# Designing a nanobody against superoxide dismutase

The target is superoxide dismutase.

Target sequence: MAETKLYVLEKLPYDLSALAPAISEQQLTLHYTKHHQAYVTGANAILEKLAKARRENTDLDMKATLKELSFHVGGYRLHALFWENLAPAGNGGGGEPQGALLKAINAEFGSSARFKKEFTQAALSTEGSGWAVLTYCMKTNRLLIMQIEKHNVNVIPGYRILMALDVWEHAYYLDYKNDRAKFIESFWTIVNWDEVNRRLVSHLKP

Starting nanobody, numbered sequentially: DVQLQESGGGLVQAGGSLRLSCAASGSTSGISIMGWWRQAPGKEREFVARIFSDGSTDLADSVKGRFTISIDSAENTLALQMNRLKPEDTAVYYCFAYKGRFYWGQGTQVTVSS

All structures and binding effects here come from computation rather than laboratory tests.

## Trial 1

Problem: Would S32E with F52G be a gain or a loss for binding?

Solution: A large predicted loss. In the starting design, our incumbent, CDR2's F52 rests against target K182 and E185, while CDR1's S32 grazes E185. The variant cannot be placed reliably. Glycine removes the ring and glutamate brings like charges together, so either could be responsible.

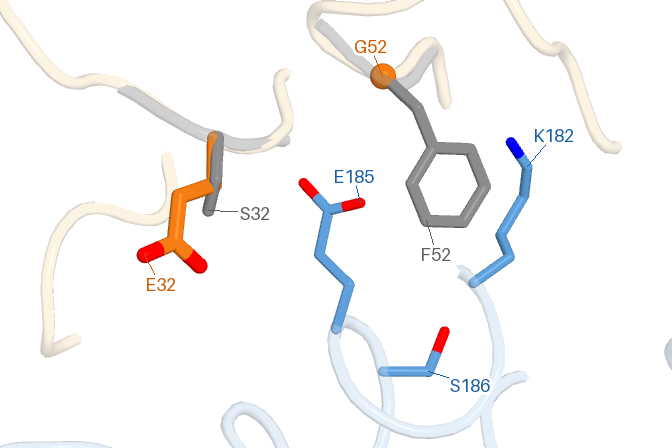
F52G and S32E on the earlier pose near target K182, E185 and S186, with old side chains gray, new ones orange and target residues blue. Here and below, any dashes link polar atoms that lie close in one sampled model; the text counts only contacts that most of the models share.

## Trial 2

Problem: Explain what S29G with R101V does to binding.

Solution: It impairs predicted binding. CDR1's S29 has no consistent partner, and CDR3's R101 lies against target G95. The variant's pose is uncertain; a looser CDR1 or the shorter valine might explain why.

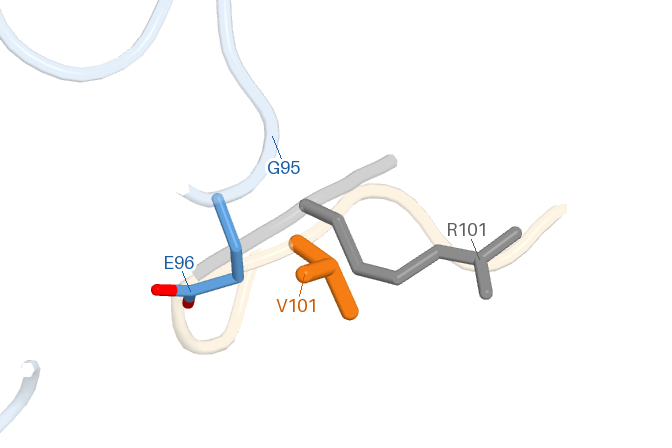
R101V near target G95 and E96.

## Trial 3

Problem: Should R50T with S56A be avoided?

Solution: Yes, predicted binding drops sharply. In CDR2, R50 lies against target P21 and hydrogen-bonds to Y176 and S186, while S56 bonds to K182. Threonine lacks arginine's reach and alanine has no hydroxyl, which may be why no dependable pose emerges.

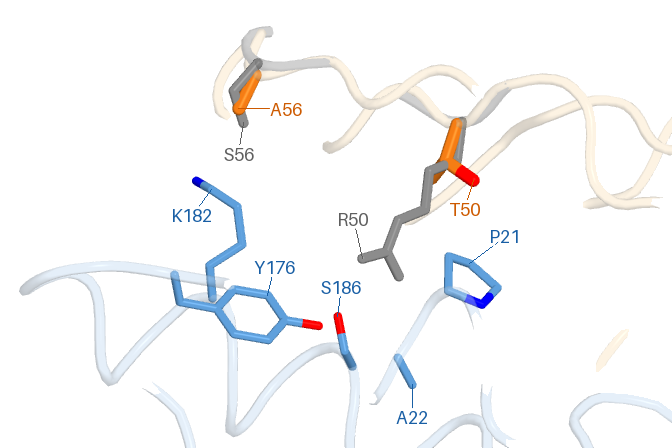
R50T and S56A on the earlier pose near target P21, A22, Y176, K182 and S186.

## Trial 4

Problem: Would S32A with S56T help or hurt?

Solution: A predicted gain. Binder position 56 trades its hydrogen bond to target K182 for packing, plausibly because threonine's methyl suits lysine's hydrocarbon stem. A32 still only brushes target E185, and binder R101 loses its packing on G95. The edits cannot be credited separately, and both enter the new incumbent.

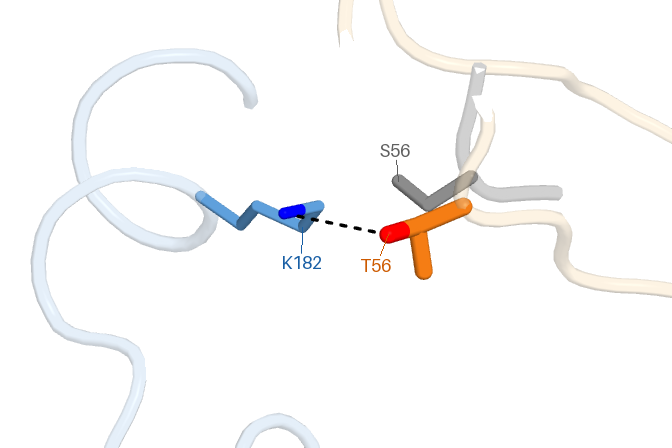
S56T beside target K182.

## Trial 5

Problem: What does G100N do to binding?

Solution: It enhances predicted binding. CDR3's G100 makes a backbone hydrogen bond to target K116. Asparagine instead bonds to and nestles against target E96, whose carboxylate suits an amide donor. Binder Y98 also gains a bond to the target's G95 backbone. Firmer attachment to this loop probably explains the gain, and N100 is kept.

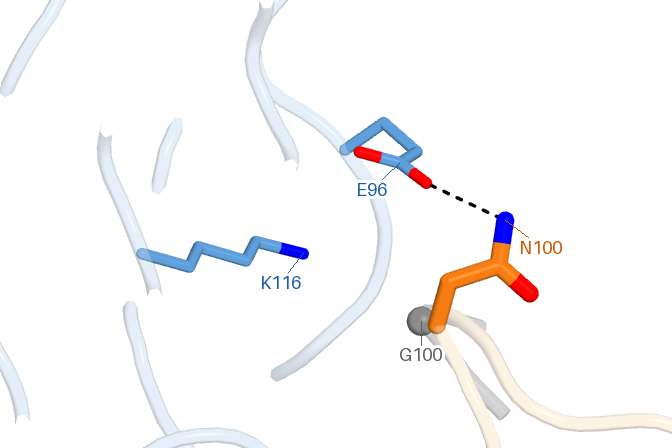
G100N near target E96 and K116.

## Trial 6

Problem: Should F52W with F102Y be avoided?

Solution: Yes, modelled binding falls steeply. Binder F52 contacts target K182, while CDR3's F102 covers A89, G90 and T189. Both replacements are larger and more polar, perhaps fitting poorly, but the pose is too uncertain to tell.

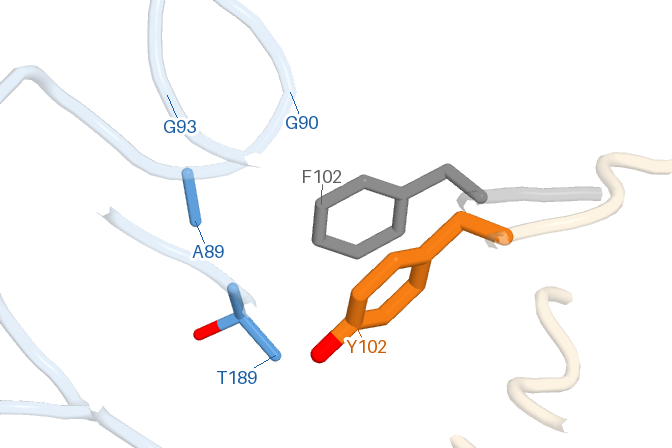
F102Y on the earlier pose near target A89, G90, G93 and T189.

## Trial 7

Problem: Is R50F a gain or a loss?

Solution: A large predicted loss, with no trustworthy pose. Binder R50 packs against target P21 and hydrogen-bonds to its backbone, Y176 and S186. Phenylalanine could cover proline but cannot donate those bonds, suggesting that this site needs a long, polar side chain.

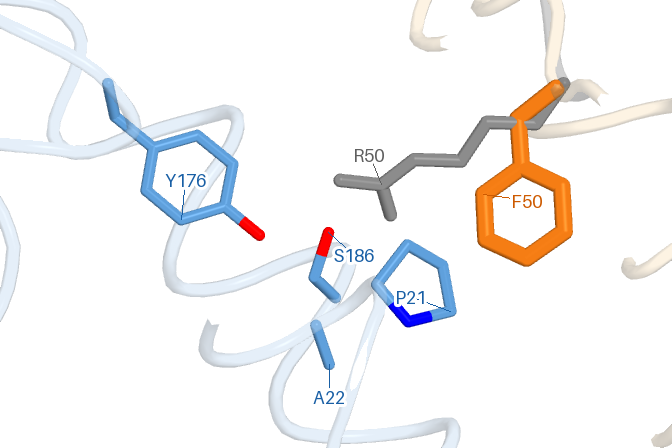
R50F on the earlier pose near target P21, A22, Y176 and S186.

## Trial 8

Problem: Explain how Y98S affects binding.

Solution: It greatly impairs predicted binding. CDR3's Y98 leans on target W188 and T189 and bonds to the G95 and W188 backbones. Serine retains a hydroxyl but loses the ring's reach and surface, probably why the variant has no reliable placement.

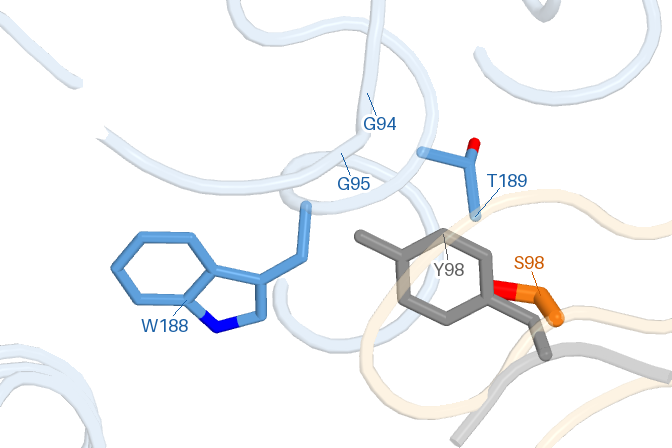
Y98S near target G94, G95, W188 and T189.

## Trial 9

Problem: Should D54Y with F102Y be avoided?

Solution: Yes, predicted binding drops heavily, and the pose is unresolved. CDR2's D54 forms a salt bridge with target K182, though it also sits near the like-charged D179. Tyrosine removes that charge, but the change at binder F102, over target A89, G90 and T189, could contribute too.

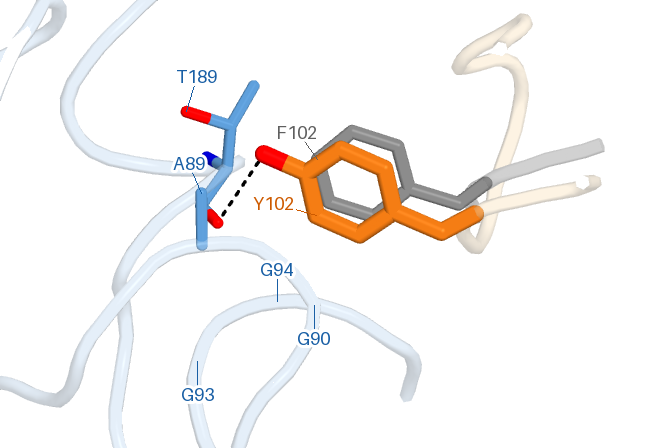
F102Y near target A89, G90, G93, G94 and T189.

## Trial 10

Problem: Would N100G with F102Y be a gain or a loss?

Solution: A large computed loss, without a credible pose. Glycine gives up the amide that engages target E96, undoing trial 5, while tyrosine may disturb the binder's fit against A89, G90 and T189.

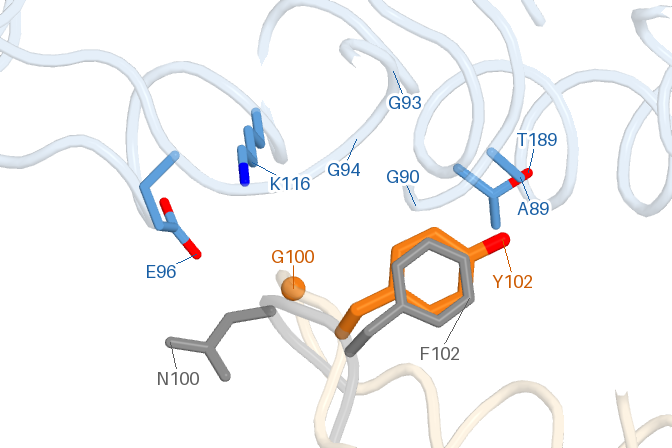
F102Y and N100G near target A89, G90, G93, G94, E96, K116 and T189.

## Trial 11

Problem: What do D54S and N100G together do to binding?

Solution: They severely impair predicted binding. Binder position 54 loses its salt bridge to target K182, and G100 merely skims G95, E96 and K116. Binder T56 leaves K182, and R50 loses its bond to the P21 backbone. Binder D58 takes up a salt bridge with K182, apparently too little compensation.

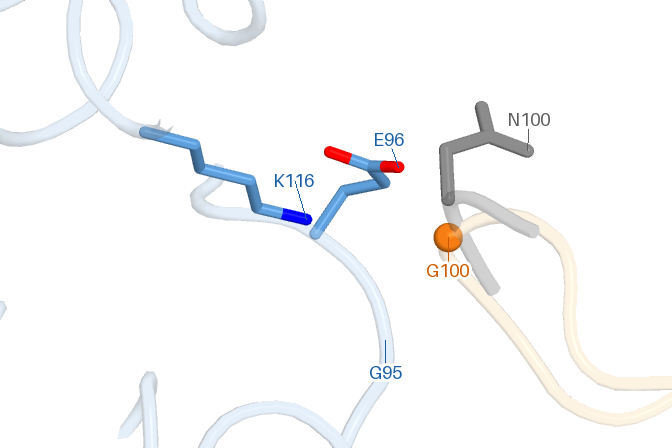
N100G near target G95, E96 and K116.

## Trial 12

Problem: Should I33L with T56I be avoided?

Solution: Yes, predicted binding declines steeply. CDR1's I33 lightly touches target E185, S186 and T189, and binder T56 rests on K182. Leucine shifts the branching, while isoleucine replaces a hydroxyl with nonpolar bulk. No convincing pose results, and the contacts leave the cause unclear.

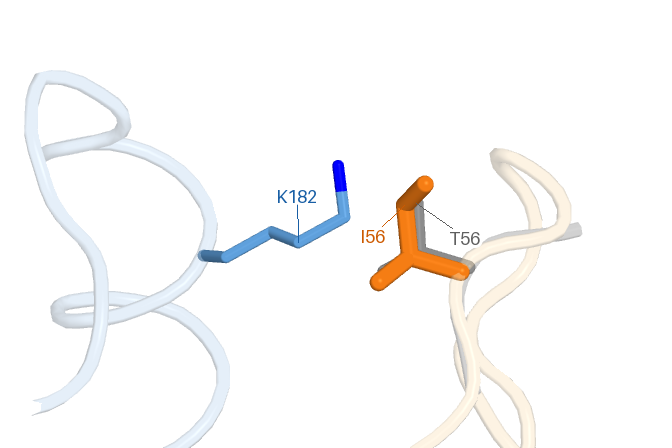
T56I on the earlier pose beside target K182.

## Trial 13

Problem: Would Y98R with F102L help or hurt?

Solution: A large predicted loss, with the binder's placement in doubt. Both CDR3 rings meet target T189, with Y98 also covering W188 and F102 covering A89 and G90. Flexible, charged arginine and branched leucine presumably match these surfaces less well than flat rings.

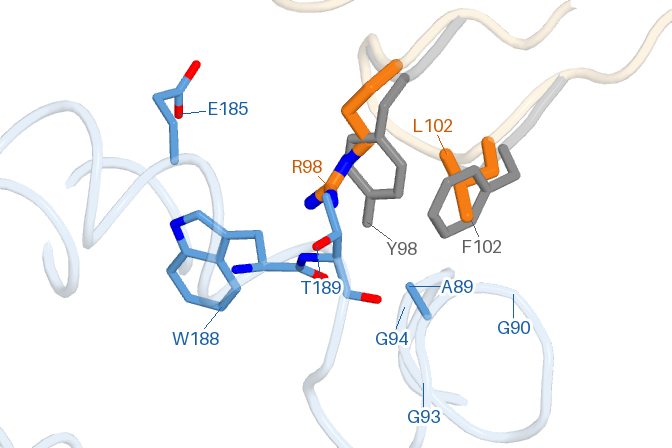
Y98R and F102L on the earlier pose near target A89, G90, G93, G94, E185, W188 and T189.

## Trial 14

Problem: Explain what D58H with Y98F does to binding.

Solution: It enhances predicted binding. CDR2's D58 scarcely reaches target P21, whereas histidine settles against it, a natural pairing of rings. Binder F98 loses tyrosine's bonds to the target backbone but keeps W188 and T189 and adds G94. Those bonds appear dispensable, although neither edit is tested alone. Both join the incumbent.

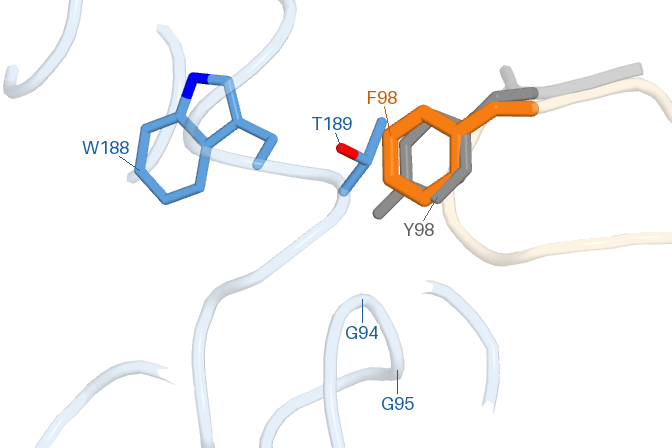
Y98F near target G94, G95, W188 and T189.

## Trial 15

Problem: Should A32M with F98Y be avoided?

Solution: Yes, predicted binding drops. Binder A32 has no lasting contact, whereas methionine reaches target E185. Y98 regains its bonds to the G95 and W188 backbones but stops packing on G94. Burying polar groups may cost more than these new contacts repay, though either edit could be responsible.

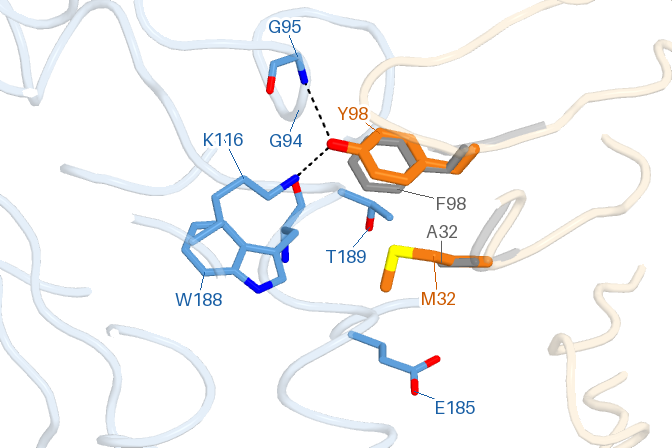
F98Y and A32M near target G94, G95, K116, E185, W188 and T189.

## Trial 16

Problem: Is F102Y alone a gain or a loss?

Solution: A predicted loss. Tyrosine keeps phenylalanine's contacts with target A89, G90 and T189, but loses G94 and gains no hydrogen bond. Its hydroxyl seems unwelcome against this loop, which may also have contributed in trials 6, 9 and 10.

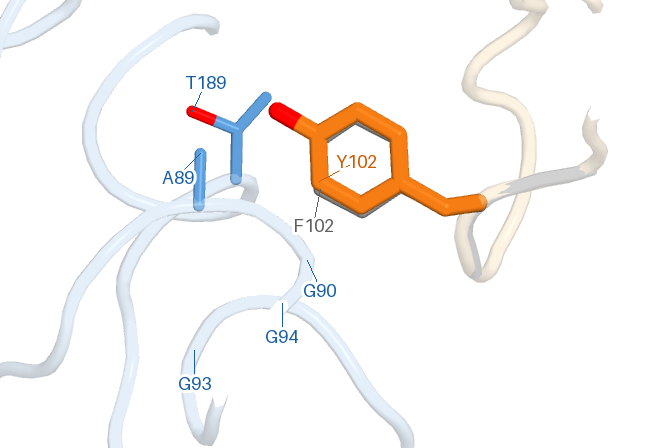
F102Y near target A89, G90, G93, G94 and T189.

## Trial 17

Problem: What does F98G do to binding?

Solution: It greatly impairs predicted binding. Glycine removes the ring lying against target G94, W188 and T189, and no firm pose remains. Together with Y98S, this suggests that aromatic packing anchors the binder here.

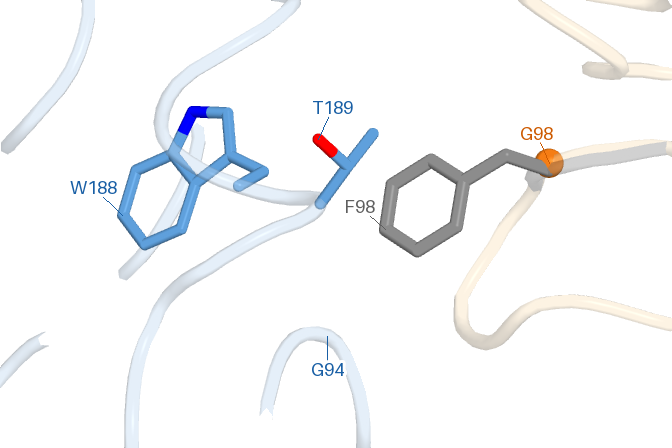
F98G on the earlier pose near target G94, W188 and T189.

## What this target wants

The best design comes from trial 14 and carries S32A, S56T, D58H, Y98F and G100N. Its interface is modelled with confidence, and its predicted binding is far better than the start's.

Final sequence: DVQLQESGGGLVQAGGSLRLSCAASGSTSGIAIMGWWRQAPGKEREFVARIFSDGTTHLADSVKGRFTISIDSAENTLALQMNRLKPEDTAVYYCFAFKNRFYWGQGTQVTVSS

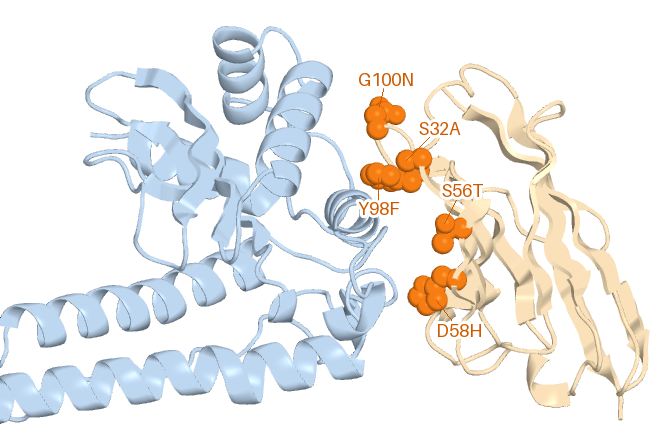
The final complex, with the target pale blue, the binder pale orange and side chains that differ from the start as orange spheres.

In CDR3, the predictions favor phenylalanines at 98 and 102, against target W188, T189 and the glycine-rich loop, and asparagine at 100 to engage E96. Binder R101 and framework R45 also meet that loop, at G95 and the A89 backbone.

Around target P21, they favor a long hydrogen-bond donor, binder R50, which also reaches Y176 and S186. The rings of binder W37, F47 and H58 pack against the proline. At target K182, the preferred design offers aromatic F52, acidic D54 and small T56, though these positions were only changed in paired edits.

The predictions argue against replacing R50 with a nonpolar ring, shrinking position 98, returning 100 to glycine or adding a hydroxyl at 102.